User: Which surface does this nanobody cover on its target, an HTH arsR-type domain-containing protein from Bacteroidota?

Target: MKSINLNSEDLHTAASMLKVLGHPIRILIIELLDESSKMSVTEIFKALKIEQAIASHHLNTLKNKRILISERVGKNTYYSVSNL

Starting nanobody: EVQLQASGGGLVQAGGSLRLSCAASRSISSILRMGWYRQAPGKQRELVASILITGYLYYPDSVKGRFAISRDNAENTVYLQMNSLKPEDTAVYYCNTITGGGRSFWGQGTQVTVSS

Reply: It covers a mostly helical patch, where the target's nonpolar Pro24, Ile27, Leu28, Leu32, Ala47 and Leu48 accompany acidic Glu31 and Glu35, with Lys49 in an adjoining loop. Numbering is sequential along each chain, not an antibody scheme. All structures and binding effects here are predictions, with no binder made or tested.

User: With that nanobody as the parent, what does p.Ile98His + p.Gly100Met do?

Reply: Predicted affinity decreases sharply. In the parent's CDR3, Ile98 rests against target Glu31, and Gly100 grazes target Gly22, Pro24 and Ile27. The mutant has no reliable pose, so the contacts cannot explain the loss.

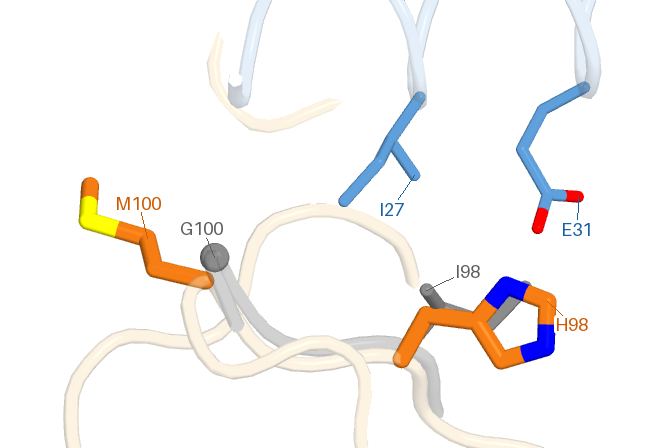
p.Ile98His + p.Gly100Met near target Ile27 and Glu31, with old side chains gray, new ones orange and target residues blue. These views use one predicted model apiece and draw its polar contacts as dashes; the text follows the consensus of the predictions, so the two can differ.

User: What about p.Leu32Met + p.Ser50Phe?

Reply: Predicted affinity decreases. In CDR1, binder Met32 keeps leucine's contacts with target Pro24 and Ile27 and adds Leu28. In CDR2, Phe50 lies against target Leu32 and Glu35 but cannot make serine's hydrogen bond to Glu35. That bond may matter more than the extra packing.

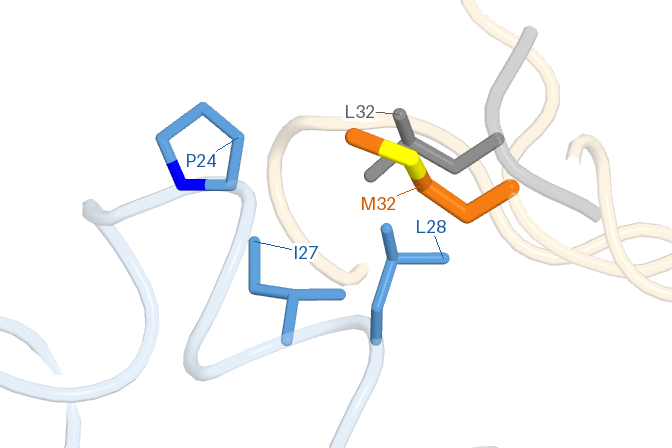
p.Leu32Met beside target Pro24, Ile27 and Leu28.

User: And p.Tyr56Phe + p.Gly101Arg?

Reply: There is a large decrease in predicted affinity. The parent's CDR2 Tyr56 sits on target Leu32 and Ala47, while CDR3 Gly101 skims target Ile27. The mutant loses a hydroxyl and gains a bulky charge, but its placement is too uncertain to show which matters.

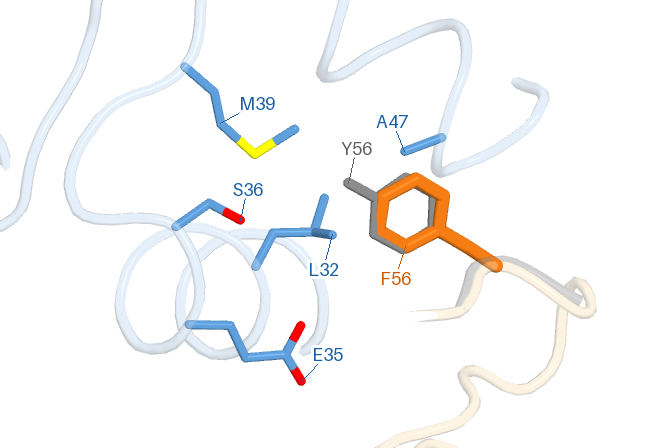
p.Tyr56Phe laid onto the parent's pose, near target Leu32 and Ala47.

User: How does p.Tyr58Arg + p.Gly101Met fare?

Reply: Its predicted affinity decreases. CDR2 Arg58 keeps tyrosine's packing and backbone hydrogen bond at target Glu35, and also bonds to the backbone of target Leu32. Binder Met101 only brushes Ile27, as glycine does. Binder Leu32 gains target Leu28, but binder Leu52 loses target Leu32, possibly a costly exchange.

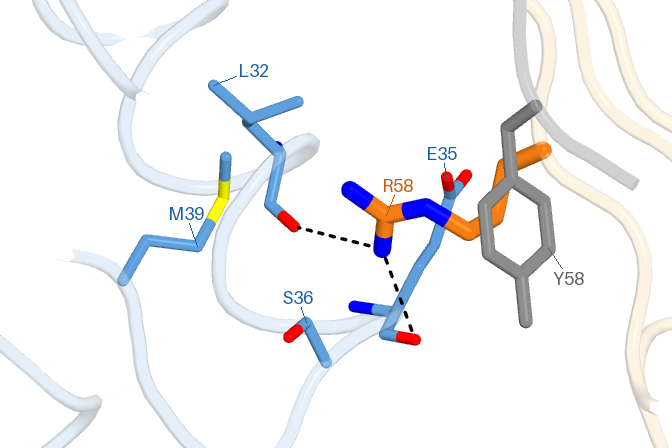
p.Tyr58Arg beside target Leu32, Glu35 and Ser36.

User: What happens with p.Tyr56Phe + p.Gly100Gln?

Reply: Predicted affinity decreases steeply. No dependable pose shows whether the binder's ring at 56 still covers target Leu32 and Ala47, or how Gln100 fits near target Pro24.

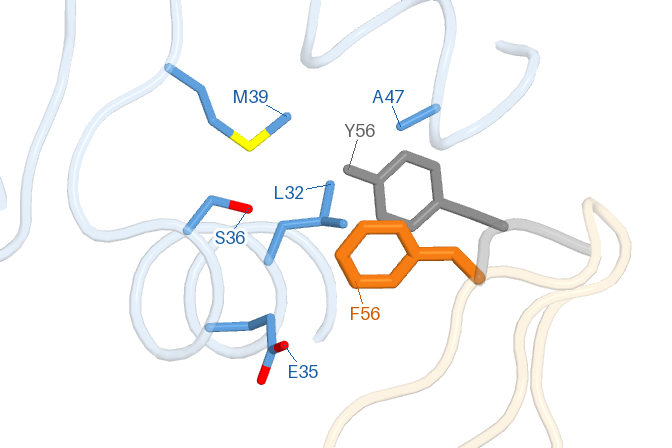
p.Tyr56Phe near target Leu32, Glu35 and Ala47.

User: And with p.Leu52Ala + p.Tyr56Phe?

Reply: A large decrease in predicted affinity follows. The parent's CDR2 Leu52 nestles against target Leu28 and Leu32. Alanine could leave that nonpolar surface uncovered, but the pose is unresolved and the binder's Phe56 may contribute.

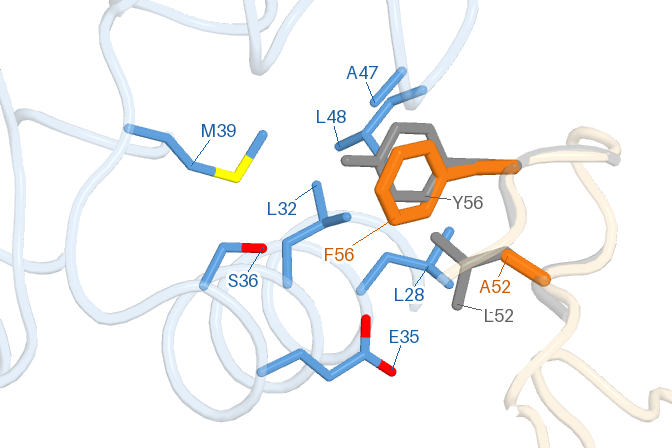
p.Leu52Ala + p.Tyr56Phe laid onto the parent's pose, near target Leu28, Leu32 and Ala47.

User: What does p.Gly100Leu + p.Gly102Tyr do?

Reply: Predicted affinity decreases greatly. Both CDR3 glycines lightly touch target Ile27 in the parent. Glycine permits backbone shapes that other residues resist, so replacing both might distort the loop, though no convincing pose confirms this.

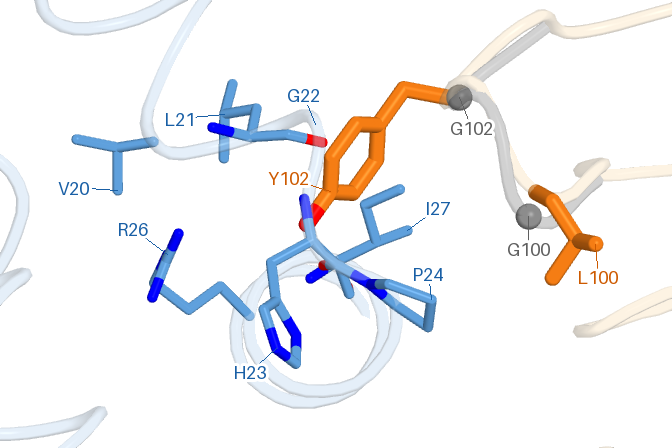
p.Gly100Leu + p.Gly102Tyr laid onto the parent's pose, near target Gly22, Pro24 and Ile27.

User: How about p.Thr54Trp + p.Gly102Trp?

Reply: The decrease in predicted affinity is large. The parent's CDR2 Thr54 hydrogen-bonds to the backbone of target Ala47, touches Leu48 and Lys49, and bonds to Lys49 through its own backbone. Tryptophan lacks threonine's hydroxyl and may not fit, but the mutant cannot be placed reliably, and Trp102 could also be responsible.

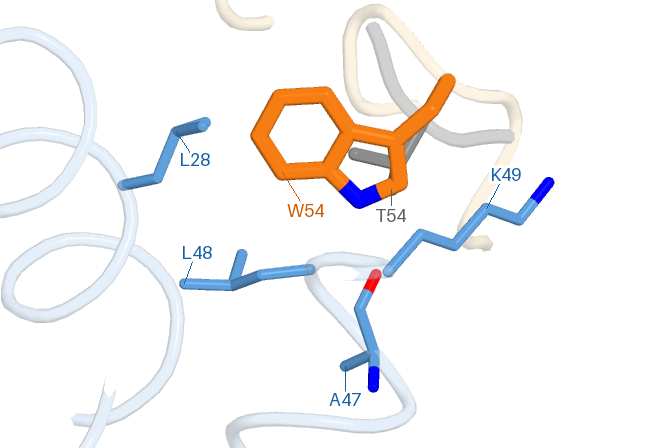
p.Thr54Trp laid onto the parent's pose, near target Ala47, Leu48 and Lys49.

User: What comes of p.Arg33Lys + p.Tyr58Phe?

Reply: Predicted affinity increases, and this mutant becomes the parent. CDR1 Lys33 preserves arginine's packing on target Glu31 and its salt bridges to Glu31 and Glu35. Binder Phe58 stays against Glu35, giving up tyrosine's backbone hydrogen bond, and binder Leu32 gains target Leu28. A closer nonpolar fit may help, though neither substitution can be credited alone.

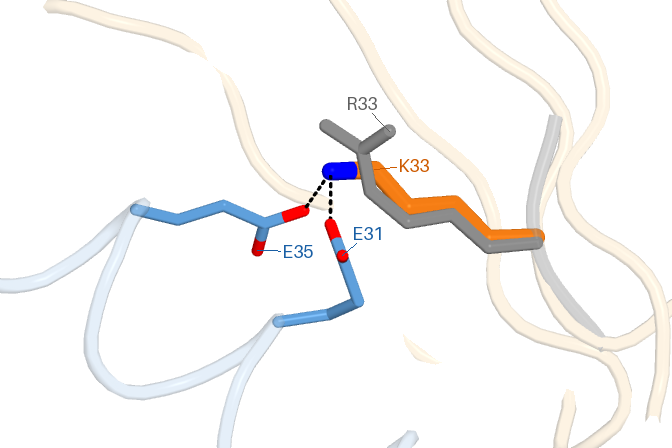
p.Arg33Lys beside target Glu31 and Glu35.

User: From that parent, what does p.Lys33Arg + p.Ser50Phe do?

Reply: Predicted affinity decreases sharply. Binder Arg33 keeps only the salt bridge to target Glu31, and Phe50 touches target Glu35 without serine's hydrogen bond. Binder Ile53 settles against target Leu28. Arginine reaches both glutamates in the starting design, so the phenyl ring may be disrupting the polar network around Glu35.

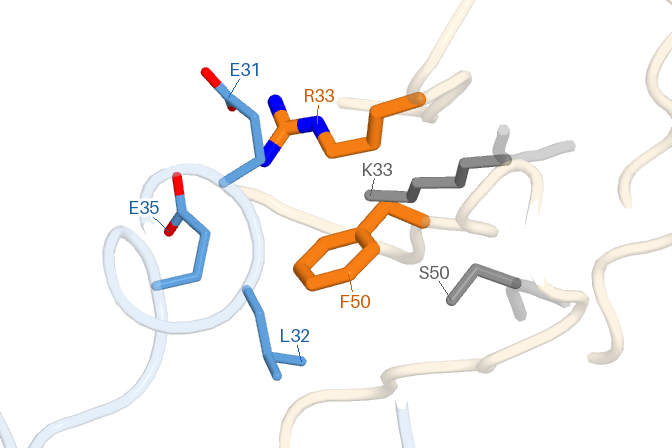
p.Lys33Arg + p.Ser50Phe beside target Glu31, Leu32 and Glu35.

User: And p.Ser50Pro + p.Tyr56Leu?

Reply: Predicted affinity decreases by a wide margin. Proline cannot donate the binder's hydrogen bond to target Glu35, and leucine removes the ring over target Leu32 and Ala47. Either could matter, as no trustworthy pose emerges.

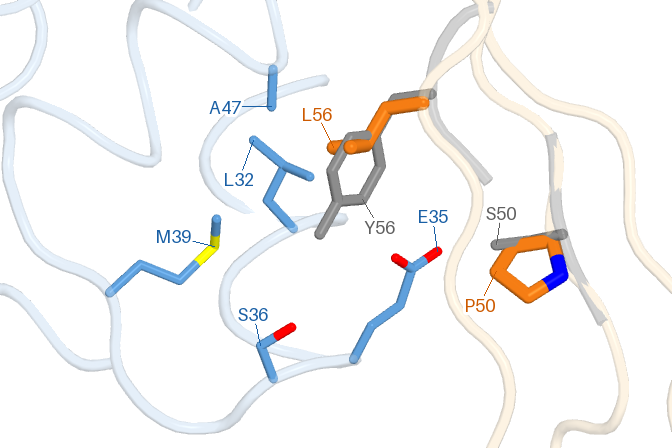
p.Ser50Pro + p.Tyr56Leu laid onto the parent's pose, near target Leu32, Glu35 and Ala47.

User: What about p.Ile53Gly + p.Phe58Leu?

Reply: This mutant shows a large decrease in predicted affinity. CDR2 Gly53 loses isoleucine's faint touch on target Leu28, while Leu58 still meets target Glu35. Binder Tyr37 gains a hydrogen bond to Glu35, but binder Leu52 leaves target Leu28 and Leu32, and binder Lys33 stops packing against Glu31. Glycine may loosen the loop that positions Leu52.

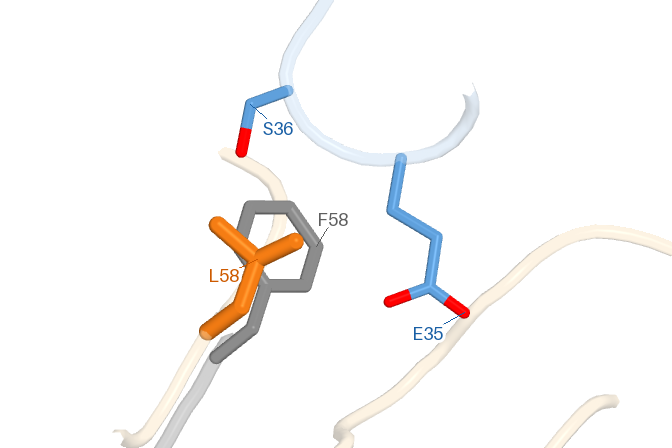
p.Phe58Leu beside target Glu35 and Ser36.

User: How does p.Tyr56Phe + p.Ile98Phe compare?

Reply: Predicted affinity decreases heavily, with no credible pose. A ring may crowd target Glu31 where the parent's Ile98 fits. Every mutant with Phe56 so far also lacks a clear pose, suggesting that the tyrosine hydroxyl matters, although the contacts do not show why.

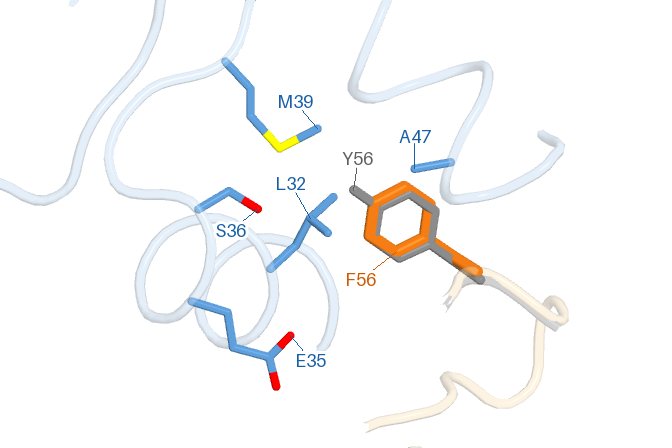
p.Tyr56Phe near target Leu32, Met39 and Ala47.

User: And p.Tyr56Glu + p.Gly102Phe?

Reply: Predicted affinity decreases greatly. Binder Glu56 would bring a charge to nonpolar target Leu32 and Ala47, and Phe102 would add bulk near target Ile27. Both are plausible costs, but the pose is undetermined.

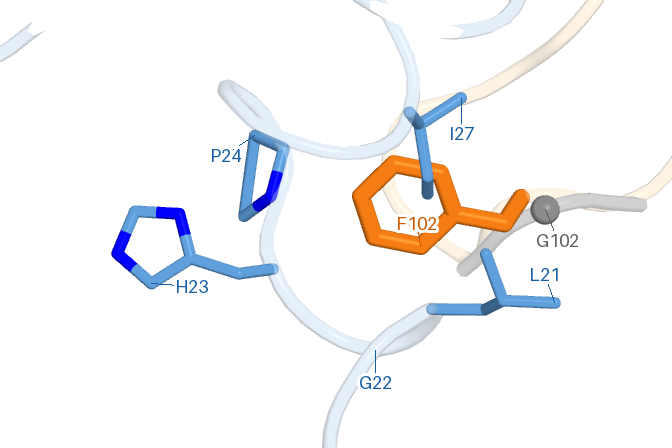
p.Gly102Phe laid onto the parent's pose, near target Leu21, Pro24 and Ile27.

User: What does p.Ser50Pro + p.Phe58Asn give?

Reply: It gives a decrease in predicted affinity. Binder Pro50 touches target Glu35 without serine's hydrogen bond, and Asn58 trades the ring's packing on Glu35 for a bond to target Ser36. Binder Ile53 gains firmer contact with target Leu28, while Thr54 stops packing against target Lys49. The weakened hold on Glu35 may be the main cost.

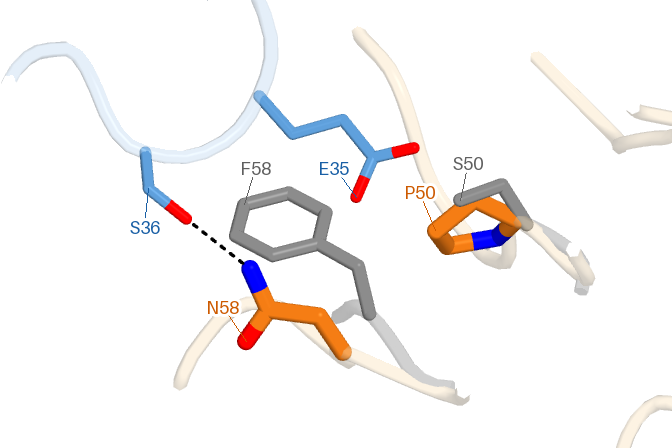
p.Ser50Pro + p.Phe58Asn beside target Glu35 and Ser36.

User: What about p.Phe58His + p.Gly102Leu?

Reply: Predicted affinity decreases steeply. Binder His58 keeps the packing on target Glu35 and adds a hydrogen bond to its backbone. Binder Leu102 reaches target Leu21, where glycine only grazes Ile27. These apparent gains do not explain the result.

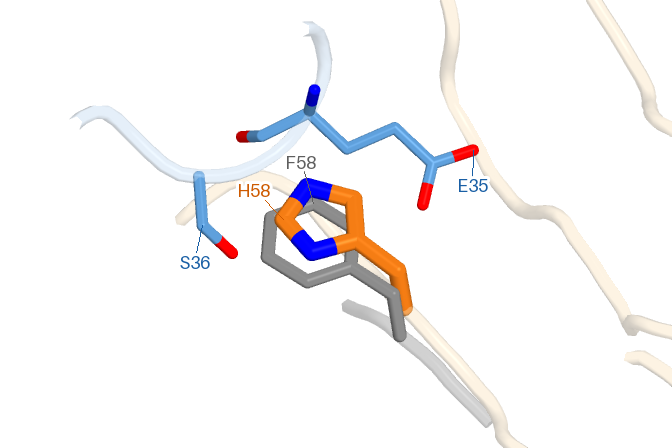
p.Phe58His beside target Glu35 and Ser36.

User: How does p.Leu52Tyr + p.Gly100Glu fare?

Reply: Predicted affinity increases, making this the new parent. Binder Tyr52 retains leucine's contacts with target Leu28 and Leu32 and extends to Glu31 and Glu35. It also hydrogen-bonds to Glu35 and to the backbone of target Glu31 and Leu32. Binder Glu100 rests on target Pro24, which glycine only skims. Binder Leu32 loses target Leu28, and Thr54 loses its packing against target Lys49. Tyrosine's ring and hydroxyl plausibly suit this mixed nonpolar and polar surface, though Glu100 may share the credit.

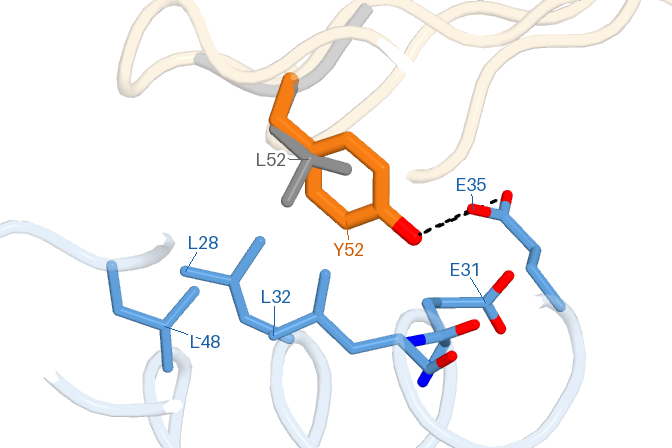
p.Leu52Tyr beside target Leu28, Glu31, Leu32 and Glu35.

User: And p.Ser50Val + p.Tyr52Trp on that parent?

Reply: A large decrease in predicted affinity results. Both substitutions remove binder hydroxyls that bond to target Glu35, and tryptophan needs more room. Without a reliable pose, these remain possible reasons only.

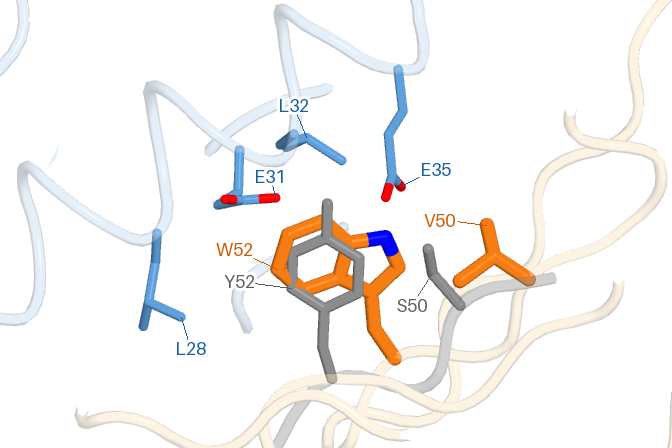
p.Ser50Val + p.Tyr52Trp near target Leu28, Glu31, Leu32 and Glu35.

User: Which design is best overall?

Reply: It carries p.Arg33Lys + p.Leu52Tyr + p.Tyr58Phe + p.Gly100Glu. Its predicted affinity increases greatly over the start, with moderate confidence in the modelled interface.

Its sequence is: EVQLQASGGGLVQAGGSLRLSCAASRSISSILKMGWYRQAPGKQRELVASIYITGYLFYPDSVKGRFAISRDNAENTVYLQMNSLKPEDTAVYYCNTITEGGRSFWGQGTQVTVSS

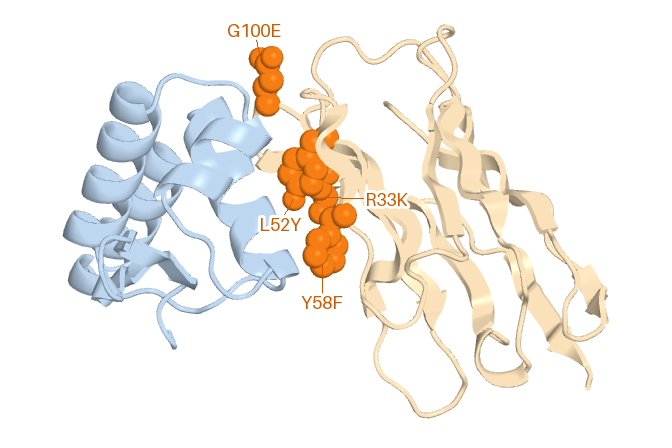
The whole final complex, with the target pale blue, the binder pale orange and side chains that differ from the start as orange spheres.

User: What does this target want from a binder?

Reply: The predictions favor a polar network around target Glu31 and Glu35, supplied by the binder's positive Lys33 and the hydroxyls of Ser50 and Tyr52. Framework Leu47 and the nonpolar ring of Phe58 flank Glu35.

They also favor covering the nonpolar patch: binder Leu32 on target Pro24 and Ile27, Tyr52 on target Leu28 and Leu32, and Tyr56 on target Leu32 and Ala47. The binder's small, polar Thr54 holds the edge at target Ala47 to Lys49, and its Glu100 is accommodated at target Pro24.

Since every substitution comes paired, the cautions are tentative. In the binder, the predictions disfavor replacing Ser50 or Tyr56, shrinking residues 52 or 53, and adding bulk at 54, 98, 101 or 102. Extra contacts alone do not ensure higher predicted affinity, especially when they come at the expense of the bonds to target Glu35.